The target was human nucleoredoxin-like protein 2 (NXNL2).

Target sequence: MVDILGERHLVTCKGATVEAEAALQNKVVALYFAAARCAPSRDFTPLLCDFYTALVAEARRPAPFEVVFVSADGSSQEMLDFMRELHGAWLALPFHDPYRHELRKRYNVTAIPKLVIVKQNGEVITNKGRKQIRERGLACFQDWVEAADIFQNFSV

Starting nanobody, numbered sequentially along the chain: QLQLVESGGGLVQPGGSLRLSCEASGFTFRDWAMGWYRQAPGKQRELVAFITYGGRTNYADSVKGRFTISRDNAKNTVYLQMNSLRPEDTAIYYCAAGVYTMEWPSGSKEVTFDFWGKGTPVTVSS

All structures and effects on binding described here were predicted computationally rather than measured.

## Mutant 1: position 100

The swap p.Tyr100Trp was predicted to diminish binding. Like the tyrosine it replaced in CDR3, tryptophan lay against target Ala39 and Pro40 and hydrogen-bonded through its backbone to target Arg130. Binder Phe27 and Thr28 even gained contacts, so the contacts did not explain the decline.

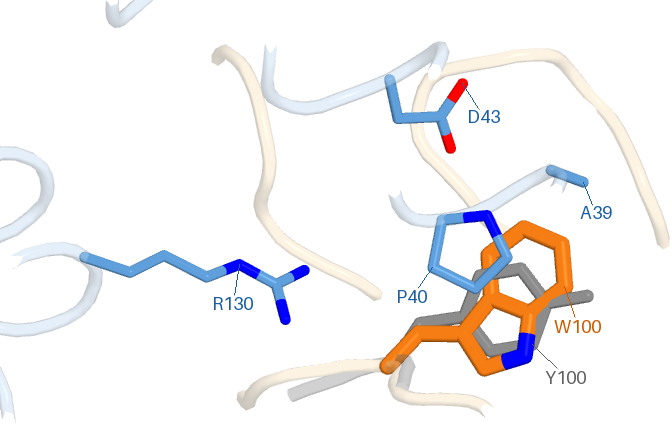
The p.Tyr100Trp swap, with the old side chain in gray, the new one in orange, and target Ala39, Pro40, Asp43 and Arg130 in blue. Throughout, dashed lines are the polar contacts of just the one model drawn; a bond that most other predictions lack is treated as absent in the text.

## Mutant 2: positions 30 and 102

With p.Arg30His/p.Met102Glu, the modelled interface deteriorated sharply. In the parent sequence, CDR1 Arg30 rested on target Leu47 and formed a salt bridge with target Asp50. CDR3 Met102 touched target Cys38 and Pro40 and shared a backbone hydrogen bond with target Ile112. The mutant could not be placed reliably, and either swap may have been responsible.

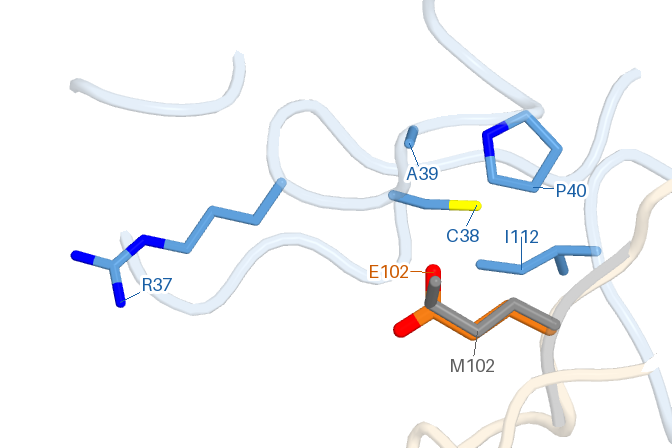
The p.Met102Glu swap beside target Arg37, Cys38, Ala39, Pro40 and Ile112.

## Mutant 3: positions 31 and 102

The p.Asp31Glu/p.Met102Glu mutant scored far below the parent sequence and yielded no dependable complex. CDR1 Asp31 had touched target Phe44 and formed salt bridges with target Arg130 and Arg134. A longer acid may have fitted there poorly, or a charge at binder position 102 may have been unsuited to its largely nonpolar surroundings.

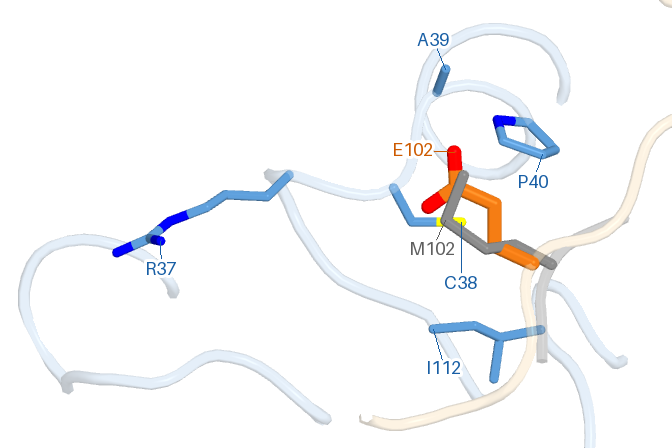
The p.Met102Glu swap with target residues Arg37 to Pro40 and Ile112.

## Mutant 4: positions 102 and 109

Introducing p.Met102Ile/p.Lys109Gln into CDR3 gave a poorer predicted binder. Isoleucine kept the methionine's contacts, and neither residue at position 109 engaged the target steadily. Although binder Phe27 and Thr28 gained contacts, Arg30 lost its salt bridge to target Asp50, and Tyr100 lost touch with target Ala39. The branched isoleucine may have shifted the nanobody's seating, but its effect was not isolated.

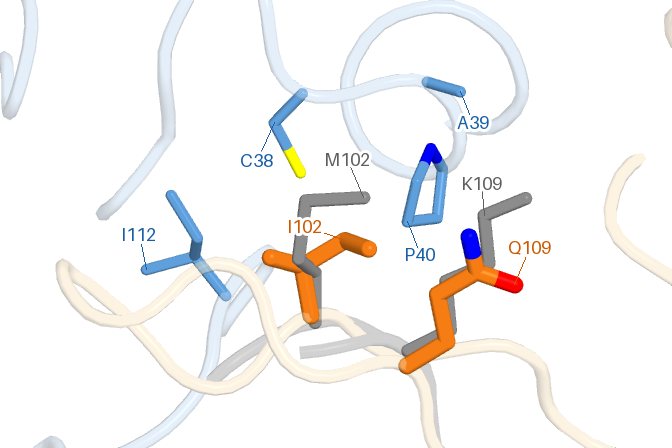
The p.Met102Ile/p.Lys109Gln swaps with target Cys38, Ala39, Pro40 and Ile112.

## Mutant 5: positions 102 and 104

Together, p.Met102Glu/p.Trp104Phe were predicted to diminish binding greatly, and the nanobody's placement became uncertain. CDR3 Trp104 had nestled among target Ala35, Cys38, Ala72 and Ile112, with hydrogen bonds to the backbones of Ala72 and Thr110. Phenylalanine lacks the indole's hydrogen-bond donor. However, all three mutants carrying Glu102 fared similarly, which cast suspicion on the glutamate without proving it the cause.

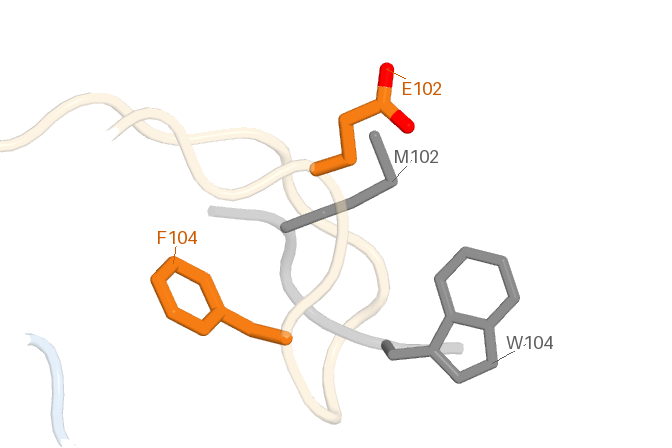
The p.Met102Glu/p.Trp104Phe swaps, with the parent binder superimposed on the mutant's pose.

## Mutant 6: positions 32 and 109

The modelled interface improved with p.Trp32Tyr/p.Lys109Tyr, and this mutant became the parent sequence. Whereas binder Lys109 had no stable partner, Tyr109 lay against target Ala39 and Pro40 and hydrogen-bonded to the Ala39 backbone. In CDR1, Tyr32 kept the contact with target Arg134 but not Glu135. Binder Met102 traded packing against target Pro40 for Ile112, and binder Trp104 traded target Ala35 for target Arg104. Aromatic rings sit well against proline, making Tyr109 a plausible contributor, although neither swap was tested alone.

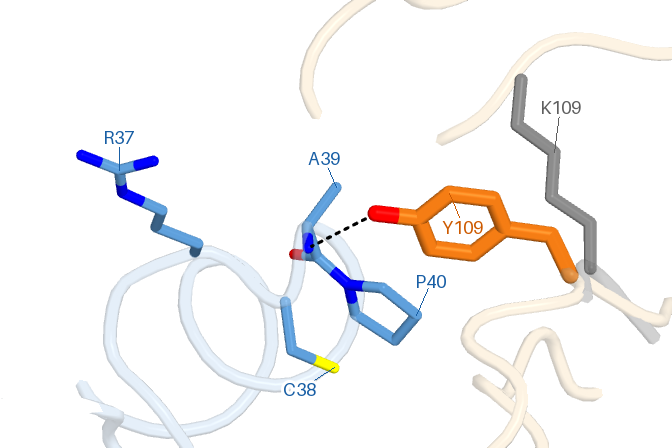
The p.Lys109Tyr swap beside target Arg37, Cys38, Ala39 and Pro40.

## Mutant 7: positions 32 and 104

The combination p.Tyr32Trp/p.Trp104Val produced a much poorer predicted binder, with no trustworthy bound arrangement. Binder Tyr32 had touched target Arg134, while Trp104 had spanned target Ala72, Arg104 and Ile112. Because tryptophan at position 32 had been accommodated in the starting design, the short, branched valine was the likelier cause.

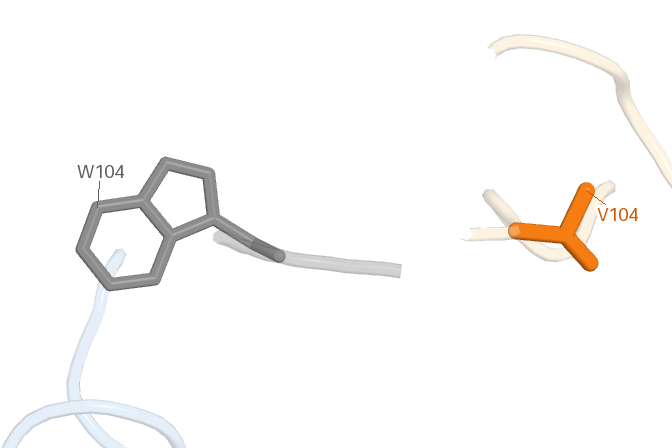
The p.Trp104Val swap, with the parent binder overlaid on the mutant's pose.

## Mutant 8: positions 32 and 53

The p.Tyr32Trp/p.Tyr53Lys mutant scored far below the parent sequence, and its position on the target was unresolved. CDR2 Tyr53 had leaned on target Asp43. Lysine might have been expected to pair with that acid, so the ring's shape perhaps mattered more than charge, though the accompanying reversion at position 32 clouded this inference.

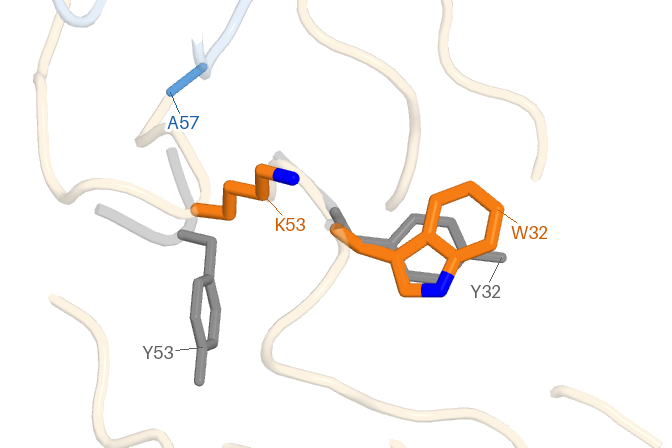
The p.Tyr32Trp/p.Tyr53Lys swaps and target Ala57, with the parent binder superimposed on the mutant's pose.

## Mutant 9: positions 103 and 115

The CDR3 swaps p.Glu103Val/p.Phe115Tyr were predicted to boost binding, and both were carried forward. Binder Phe115 had only grazed target Glu135, whereas Tyr115 formed a hydrogen bond with it, presumably through the added hydroxyl. Glutamate and valine at position 103 both merely brushed target Thr110 and Ala111. The new bond offered the simplest explanation, but a contribution from valine could not be excluded.

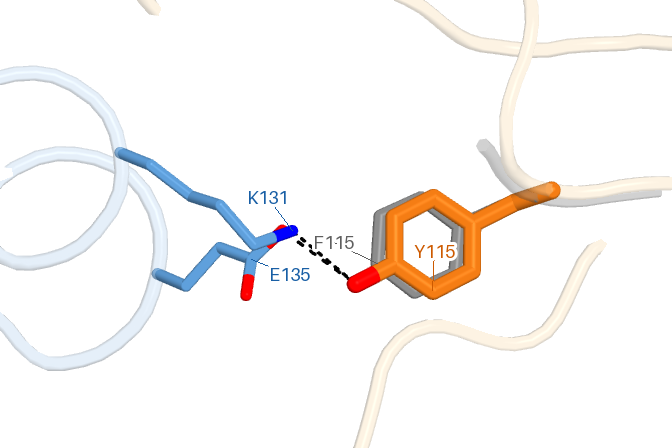
The p.Phe115Tyr swap with target Lys131 and Glu135.

## Mutant 10: methionine at position 99

Under p.Val99Met, the modelled interface deteriorated severely. CDR3 Val99 had made marginal contact with target Arg130 and Arg134, while methionine pressed against both and against Lys131. CDR1 gained some contacts, but its Arg30 lost target Leu47 and the Asp50 salt bridge, and its Asp31 lost target Phe44. A long nonpolar side chain in this basic patch may have displaced the neighbouring loop.

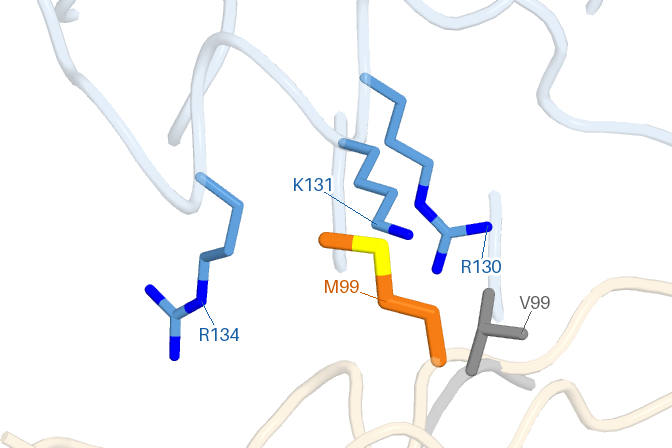
The p.Val99Met swap with target Arg130, Lys131 and Arg134.

## Mutant 11: glutamine at position 99

The p.Val99Gln mutant scored about level with the parent sequence and was not retained. Reaching further than valine, glutamine lay along target Arg130 and hydrogen-bonded to Arg134. Binder Asp114 also gained a salt bridge with target Lys131, and binder Trp104 touched target Val109. Length thus seemed tolerable in a polar side chain, although the added contacts brought no evident benefit.

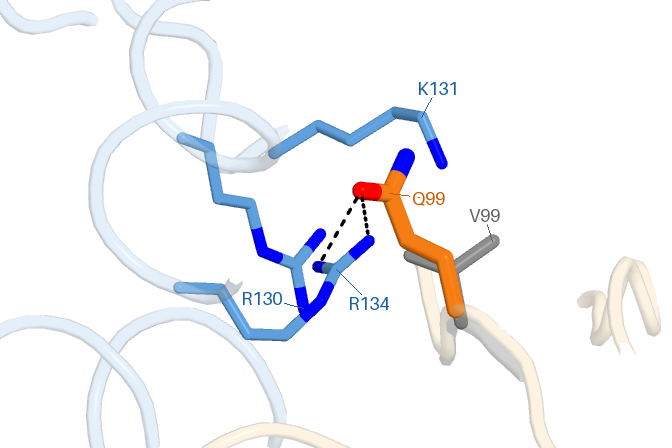
The p.Val99Gln swap beside target Arg130, Lys131 and Arg134.

## Mutant 12: position 104

The swap p.Trp104Leu left predicted binding essentially unchanged, and tryptophan was kept. Leucine gave up target Ala72 and Arg104 but preserved the packing against target Ile112 and the backbone hydrogen bond with Thr110. These two interactions therefore appeared sufficient at this position, at least in this background.

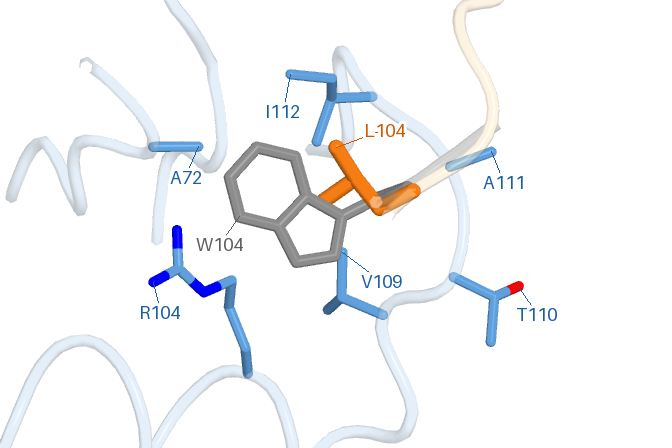
The p.Trp104Leu swap with target Ala72, Arg104 and Val109 to Ile112.

## Mutant 13: glutamate at position 99

Introducing p.Val99Glu gave a better predicted binder, which became the parent sequence. Where valine had scarcely reached target Arg130 and Arg134, glutamate lay against both and formed a salt bridge with Arg134. Since the similarly sized glutamine had made no real difference and methionine had done harm, complementary charge probably explained the gain.

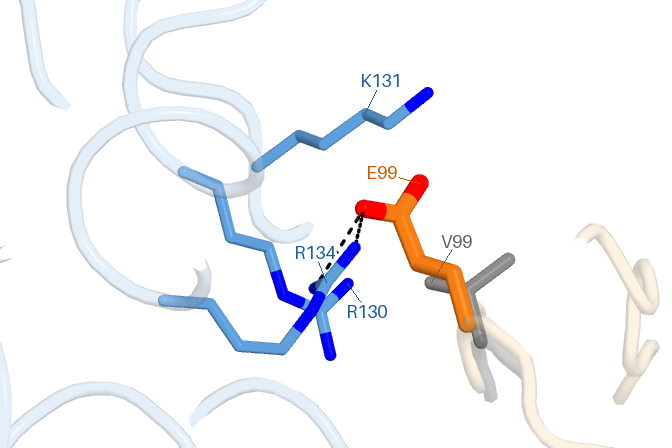
The p.Val99Glu swap alongside target Arg130, Lys131 and Arg134.

## Mutant 14: positions 32 and 56

The pair p.Tyr32Gln/p.Arg56Val was predicted to diminish binding. Glutamine maintained the contact with target Arg134, but the shorter valine in CDR2 no longer reached target Ala39. Despite some new CDR1 contacts, binder Arg30 lost its bonds to target Pro46 and Asp50, and Asp31 lost its packing against target Arg134. The contributions of the two swaps could not be separated.

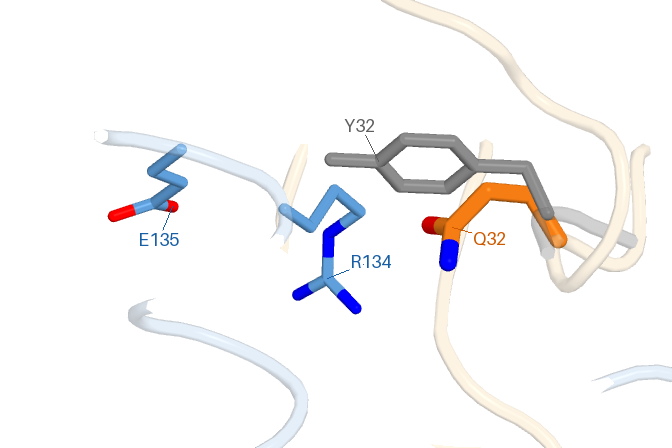
The p.Tyr32Gln swap with target Arg134 and Glu135.

## The resulting design

Mutant 13 was the best design overall and a far better predicted binder than the starting nanobody. It carried p.Trp32Tyr/p.Val99Glu/p.Glu103Val/p.Lys109Tyr/p.Phe115Tyr, and its interface was modelled with confidence.

Final sequence: QLQLVESGGGLVQPGGSLRLSCEASGFTFRDYAMGWYRQAPGKQRELVAFITYGGRTNYADSVKGRFTISRDNAKNTVYLQMNSLRPEDTAIYYCAAGEYTMVWPSGSYEVTFDYWGKGTPVTVSS

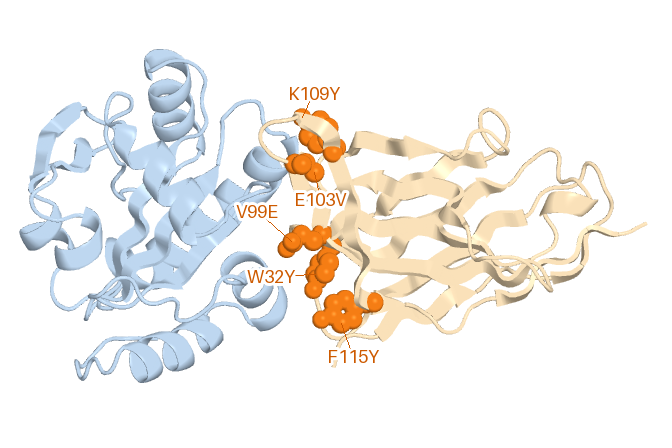
The whole final complex, with the target in pale blue, the binder in pale orange and side chains that differ from the start as orange spheres.

The predictions favored acidic side chains at binder positions 31 and 99, facing target Arg130 and Arg134, with Tyr32 alongside and Tyr115 donating a hydrogen bond to target Glu135. They also favored keeping binder Arg30 paired with target Asp50, a salt bridge lost in several poorer mutants.

Elsewhere, the preferred chemistry was mainly aromatic or nonpolar. Binder Tyr100 and Tyr109 covered target Ala39 and Pro40, with binder Arg56 also touching Ala39, and Tyr53 met target Asp43. Binder Met102 and a large hydrophobic residue at 104, either tryptophan or leucine, lay against target Ile112 while their backbones bonded to target Ile112 and Thr110, respectively.

The predictions argued directly against methionine at binder position 99 and tryptophan at 100. On the weaker evidence of paired swaps, they also disfavored glutamate or isoleucine at 102, valine at 104, lysine at 53, and glutamine at 32 combined with valine at 56.